# Shaping a nanobody against a BolA family protein

The target is a BolA family transcriptional regulator from a Marinimicrobia bacterium, and the binder is a 123-residue nanobody. Every structure and binding outcome here is a computational prediction, not a measurement.

Target sequence: MKTFEEILQKLKDHFIDGQVDLENTSSQHMGHNHSGMHLKATICYDGFKGKSTLDCHRMVHNVLKDEIGREIHAITIHTSHNE

Starting nanobody: EVQLVESGGGVVQPGGSLRLSCAASGFTDDFNDMYWYRQAAGIERELIAAIHDDGDIYYVDSVKGRFTISRDNSENTMYLQMNSLRAEDTGLYYCARLQLPRGGSEALFELIWGQGTLVTVSS

Predicted complex (target, then binder):
Amino acid sequence: MKTFEEILQKLKDHFIDGQVDLENTSSQHMGHNHSGMHLKATICYDGFKGKSTLDCHRMVHNVLKDEIGREIHAITIHTSHNE
Amino acid sequence: EVQLVESGGGVVQPGGSLRLSCAASGFTDDFNDMYWYRQAAGIERELIAAIHDDGDIYYVDSVKGRFTISRDNSENTMYLQMNSLRAEDTGLYYCARLQLPRGGSEALFELIWGQGTLVTVSS
Repeated sequence: MKTFEEILQKLKDHFIDGQVDLENTSSQHMGHNHSGMHLKATICYDGFKGKSTLDCHRMVHNVLKDEIGREIHAITIHTSHNE
Repeated sequence: EVQLVESGGGVVQPGGSLRLSCAASGFTDDFNDMYWYRQAAGIERELIAAIHDDGDIYYVDSVKGRFTISRDNSENTMYLQMNSLRAEDTGLYYCARLQLPRGGSEALFELIWGQGTLVTVSS
């Protein structure tokens, strides 16, 4: 099981030279005792240029394929590129 | 409305076999990652198998070689063939699927769960 910091590092390692922000929104769920992490990822990456929004979201999902469904029970993904 | 319905659970002796089914309905997105989890009494749910939208398959080590996940996209149904069952396989088996709203600049990947189907392995 990866920690929040390990997930952030995995995203940074994949999206080299991109801007990667990860927010843990699980603080409201700690009292529920059964939830995995709820995350918000914002990624600005030049490799998204020319791709559909869906393809960009799939790229981010594929990086976290082993964590979504395990330690990540919900993740909101924002993707963008400069220019 | 989205719905997952598990079936096929029951009581079986060690070494036996069961086939679980998960029927999905109401999902309108194309992102069809589906999962089997199990929960023994007093333990957190654990992922045991996954079949991804691209067809990649994952198993946890404790079920490799004994369990087989599959999917029939024409029937929107996922299966788990469980062979060589052991007492430690006893638990409530849940189907889950990622839900992704189409369109917009933001994607929420969220697990949607079924009610579970009980598997009891006892001699």

Residues are numbered sequentially along each chain, without an antibody numbering scheme.

The nanobody's CDR3 loop runs alongside a target strand, where binder A107, F109 and L111 make backbone hydrogen bonds to target I77, I75 and H73. In CDR1, F31 rests against R58 and H61 on a target helix. CDR2 supplies salt bridges, from D53 to target R58 and from D54 and D56 to target K65. Binder Y35, Y37, L47 and Y58 meet the target loop at G69 and R70.

Each variant is built on and compared with the best design so far, called the reference.

## 1. Y58Q and F109R

This variant is predicted to bind far less tightly than the starting design. In the reference, CDR2's Y58 hydrogen-bonds to target R70, while CDR3's F109 nestles among target H57, H61, I75 and I77. The variant has no reliable pose. A charged arginine probably suits that partly hydrophobic patch poorly, though losing the tyrosine could also matter.

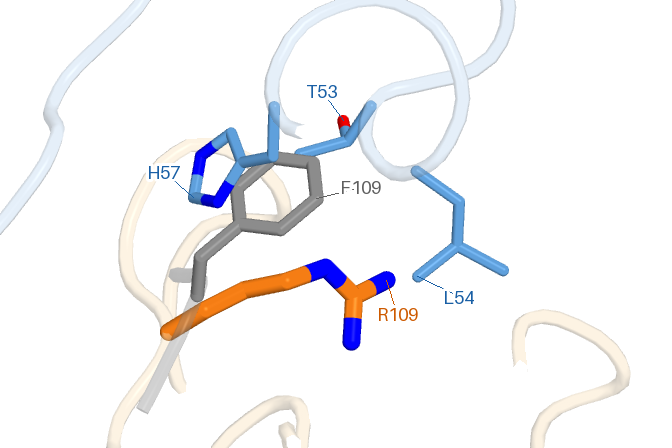
F109R near target T53, L54 and H57, with the old binder laid onto the new pose, the old side chain gray, the new one orange and target residues blue. Each close-up shows one of several predicted models, with close polar atoms joined by dashes; a bond that most other predictions lack is treated as absent in the text.

## 2. F31M, F109V and L111S

With these substitutions, predicted binding suffers. They remove the CDR1 and CDR3 rings that touch target H61, along with the CDR3 leucine against target G69 and H73. The new pose is uncertain, so lost hydrophobic packing is a plausible explanation that cannot be assigned to one position.

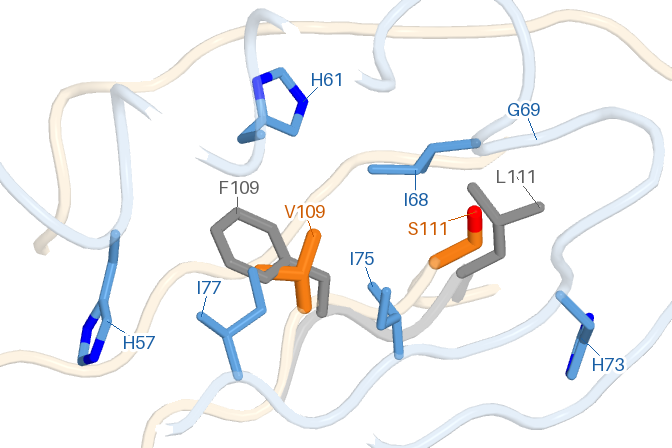
F109V and L111S with target H57, H61, I68, G69, H73, I75 and I77.

## 3. E106Q and A107S

With this CDR3 pair in place, the model engages the target less well. Binder E106 originally lies against target T76 and H78, and A107 against target H57. Both changes look mild, removing a charge and adding a hydroxyl, yet the variant cannot be placed with confidence. Either could be responsible.

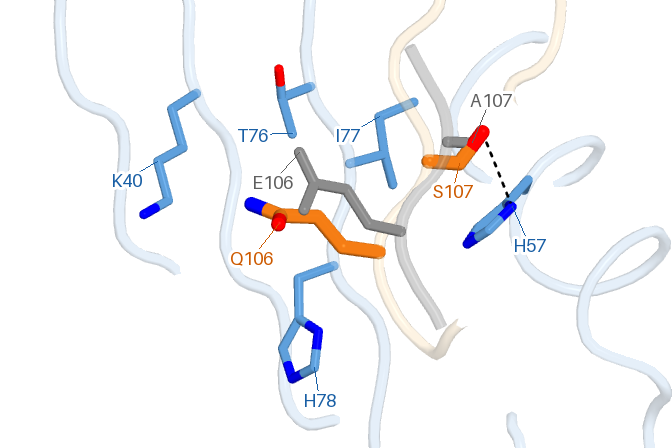
E106Q and A107S with target K40, H57, T76, I77 and H78.

## 4. F31V, E106R and A107D

In this variant, the binder's predicted hold is much weaker. CDR1 loses its ring against the target helix, while the strand-pairing stretch of CDR3 has one charge reversed and another added. No dependable pose emerges, but an aspartate may be hard to accommodate where a small alanine meets target H57.

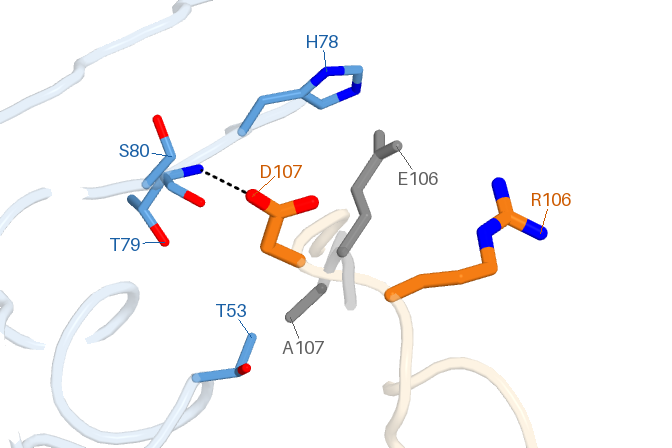
A107D and E106R near target T53, H78, T79 and S80, with the old binder laid onto the new pose.

## 5. F31L and Y58A

These substitutions reduce predicted binding. Binder L31 only grazes target R58, where phenylalanine covers both R58 and H61. Binder A58 gives up the tyrosine's packing and hydrogen bond with target R70, and framework L47 loses touch with that arginine too. The interface appears to thin in two places, and the starting design remains the reference.

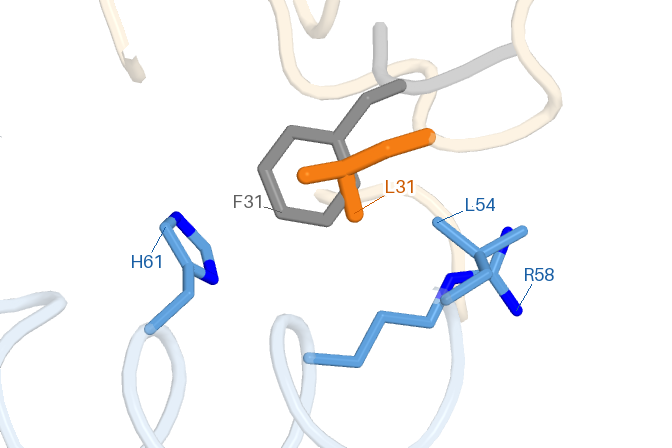
F31L with target L54, R58 and H61.

## 6. L100Y and L111I

Taken together, these CDR3 substitutions are predicted to tighten binding. Binder L100 hardly reaches target L54, whereas tyrosine packs against L54 and H57 and hydrogen-bonds to the latter. Binder I111 keeps the leucine's contacts with target G69 and H73. Elsewhere, binder F31 gains target L54, while F109 loses its packing against target I75.

Tyrosine's reach and polar tip seem the likelier source of the gain, although neither change is tested alone. Both are carried forward.

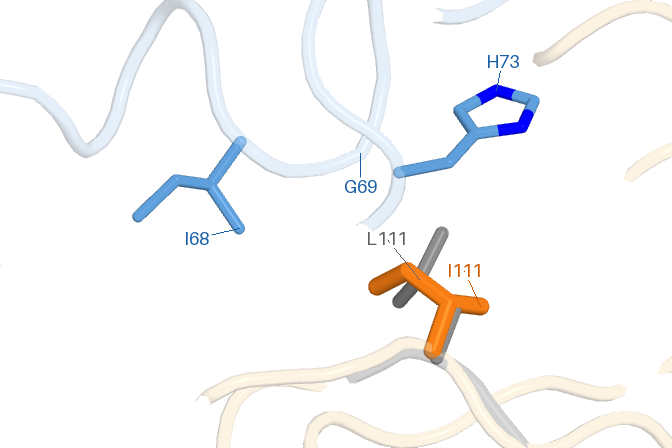
L111I with target I68, G69 and H73.

## 7. D33R

With D33R in CDR1, predicted binding suffers badly. Arginine still hydrogen-bonds to target H61 and even adds packing there. However, the salt bridge from binder D54 to target K65 disappears, as does binder E110's contact with target A74. A long, positive side chain probably fits poorly beside a target helix already carrying R58 and K65.

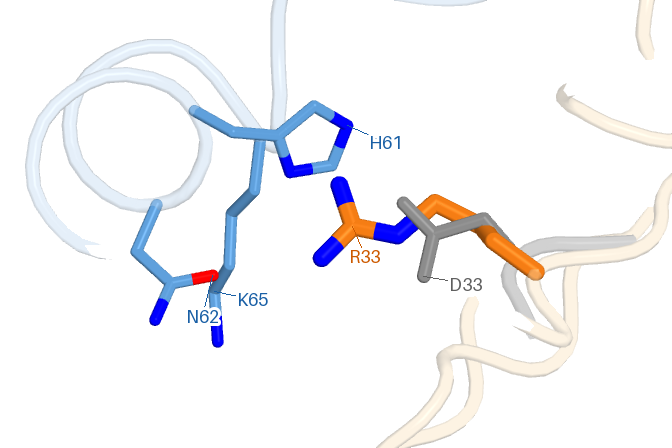
D33R with target H61, N62 and K65.

## 8. F31I

With F31I in place, the target is expected to be engaged less well. The reference's phenylalanine now spans target L54, H57, R58 and H61, while isoleucine reaches only R58 and H61. Binder F109 regains target I75, but L98 loses target H61. This single substitution suggests that a broad, flat ring covers the helix better than a branched chain.

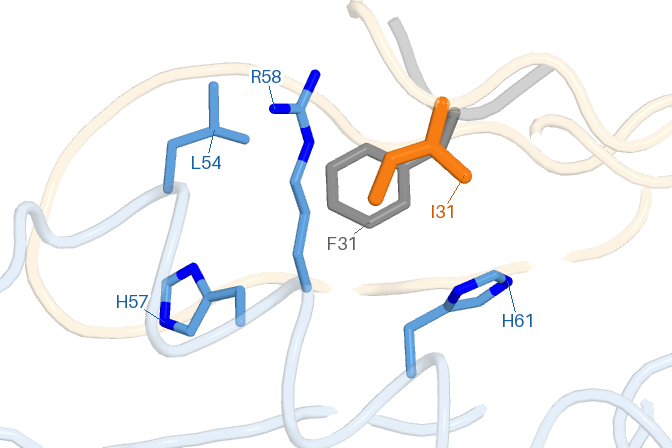
F31I with target L54, H57, R58 and H61.

## 9. D30Y

In the D30Y variant, the binder's modelled hold is stronger. This CDR1 aspartate only brushes target L54 and R58. Tyrosine settles against L54, and its backbone hydrogen-bonds to R58. Binder F109 again picks up target I75 as L98 loses target H61. An uncharged residue may simply be a better neighbor for the target's leucine. D30Y joins the reference.

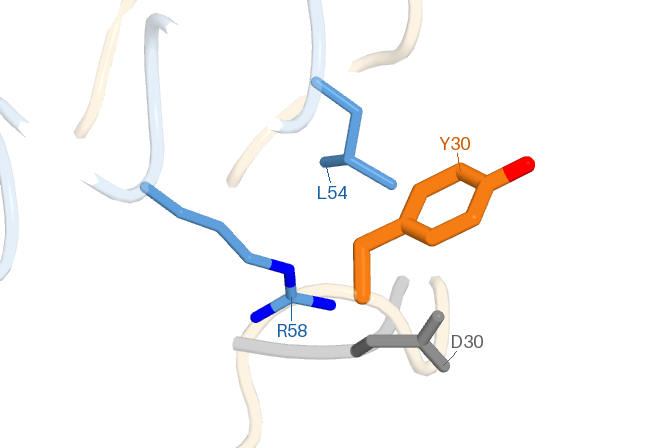
D30Y with target L54 and R58.

## 10. Y30A and G103R

This pair does essentially nothing to predicted binding. Binder A30 loses the packing against target L54 but keeps the backbone hydrogen bond to R58. In CDR3, G103 skims target T53, and arginine finds no lasting partner. Unless the two effects cancel, the ring at binder position 30 looks dispensable. The reference stays as it is.

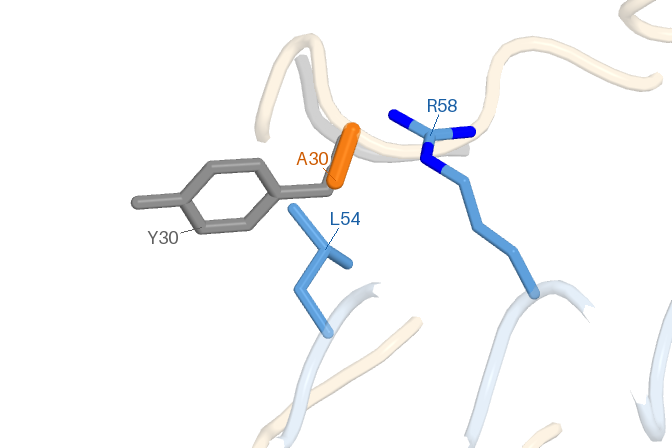
Y30A with target L54 and R58.

## 11. F31I, R102P and F109L

This variant is predicted to bind less tightly than the reference. Binder I31 again misses target L54 and H57. Binder L109 keeps its backbone bond to target I75 but packs only against H61 and I77, and binder S105 loses its backbone bond to target T79. CDR3 position 102 has no stable contact before or after. Since F31I is unfavorable alone, the other substitutions need not be at fault.

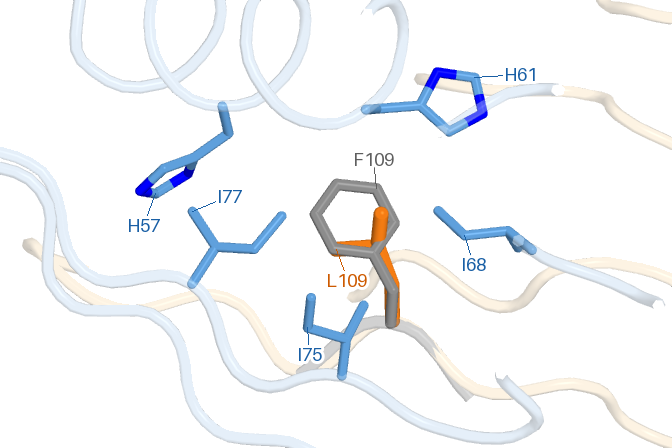
F109L with target H57, H61, I68, I75 and I77.

## 12. D56W

With D56W in CDR2, computed binding suffers greatly. Tryptophan lies against target K65 and D66, but the salt bridges to K65 from both binder D56 and D54 are gone. Binder F31 also loses target H57. Extra surface seems a poor trade for charge pairing at this lysine.

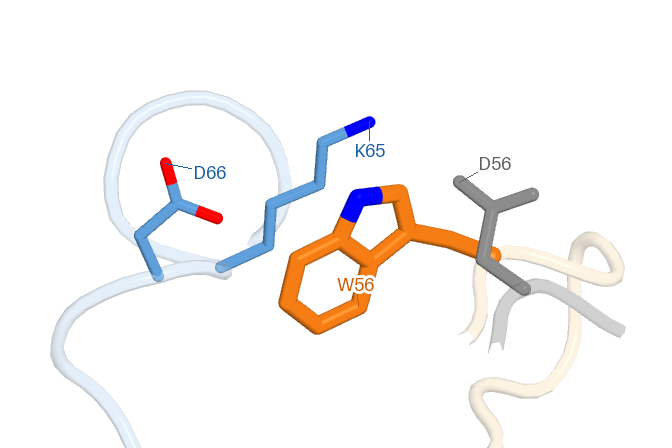
D56W with target K65 and D66.

## 13. D33N, H52E and E106T

With these in place, predicted engagement is far worse. In CDR2, E52 turns the histidine's packing against target K65 into a salt bridge. However, binder N33 loses the hydrogen bond to target H61, and T106 gives up a salt bridge to target K40 and close packing against T76 and H78. Binder F31 loses target L54 and H57, and D53 loses its bridge to target R58. These scattered losses apparently outweigh the new charge pair.

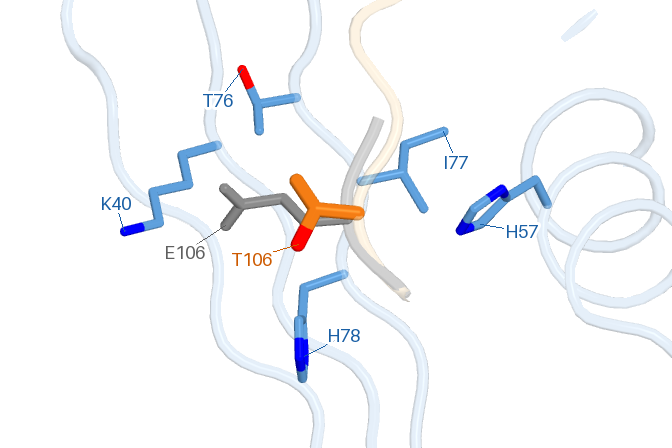
E106T with target K40, H57, T76, I77 and H78.

## 14. L98D and G104R

In this CDR3 variant, the predicted hold is much weaker. In the reference, L98 rests on target I68, and G104 lightly touches target T53 and H57. The new pose is too uncertain to interpret. Placing a charge against isoleucine could be costly, as could replacing a flexible glycine with bulky arginine.

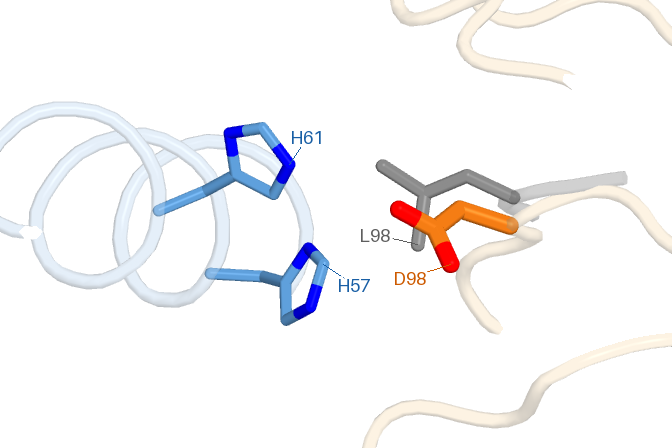
L98D near target H57 and H61, with the old binder laid onto the new pose.

## 15. Y35K, Y100L and S105F

These substitutions sharply reduce predicted binding. In CDR1, K35 only skims target G69, where tyrosine packs. Binder L100 loses target H57 and most of its contact with L54. In CDR3, F105 forfeits serine's hydrogen bonds to target H57, H78 and T79, perhaps because the ring is too large. Binder F31 and D33 also lose helix contacts, so the cause is likely shared.

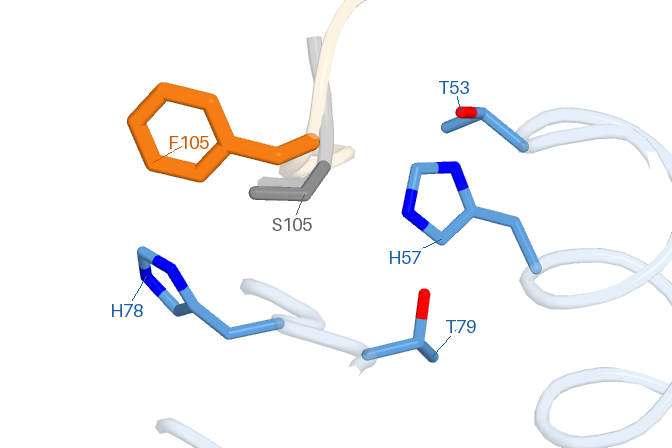
S105F with target T53, H57, H78 and T79.

## 16. Y30A, Q99H and F109L

Taken together, these are predicted to bind the target more tightly than the reference. Binder A30 keeps both the contact with target L54 and the backbone bond to R58. Binder L109 retains target H61, I75 and I77 but not H57, and CDR3 position 99 has no lasting contact as either residue. Binder D53 loses its bridge to target R58, and S105 its hydrogen bonds to target H57 and H78. The contacts do not explain the gain. All three substitutions are kept.

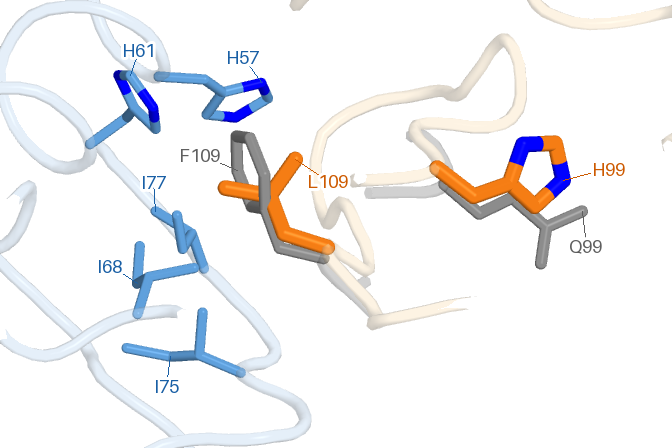
F109L and Q99H with target H57, H61, I68, I75 and I77.

## The resulting design

Variant 16 is the best overall: EVQLVESGGGVVQPGGSLRLSCAASGFTDAFNDMYWYRQAAGIERELIAAIHDDGDIYYVDSVKGRFTISRDNSENTMYLQMNSLRAEDTGLYYCARLHYPRGGSEALLEIIWGQGTLVTVSS

It differs from the start by D30A, Q99H, L100Y, F109L and L111I. Its predicted binding is far better, and its interface is modelled with confidence.

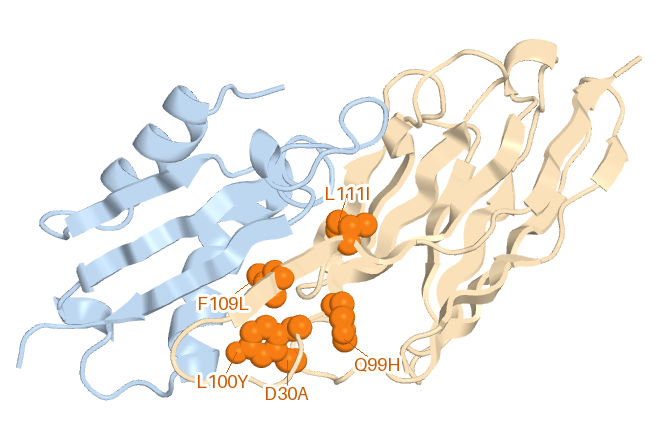
The whole final complex, with the target pale blue, the binder pale orange and side chains that differ from the start as orange spheres.

## What this target wants

Along the target's H73 to I77 stretch, the predictions favor backbone pairing with CDR3, supported by a small alanine at binder position 107 and hydrophobic side chains at 109 (leucine or phenylalanine) and 111 (isoleucine or leucine). Binder L98 adds hydrophobic contact with target I68.

On the target helix, they favor the binder's aromatic F31 and Y100, with D33 hydrogen-bonding to target H61. Binder position 30 bonds through its backbone and accepts alanine or tyrosine. Acidic side chains suit the lysines: binder D54 and D56 for target K65, and E106 for target K40.

The clearest things to avoid, each tested alone, are isoleucine at binder position 31, arginine at 33 and tryptophan at 56. New charges at the packing positions 35, 98, 107 and 109, or a bulky ring at 105, also look unfavorable, though that evidence comes only from combined substitutions.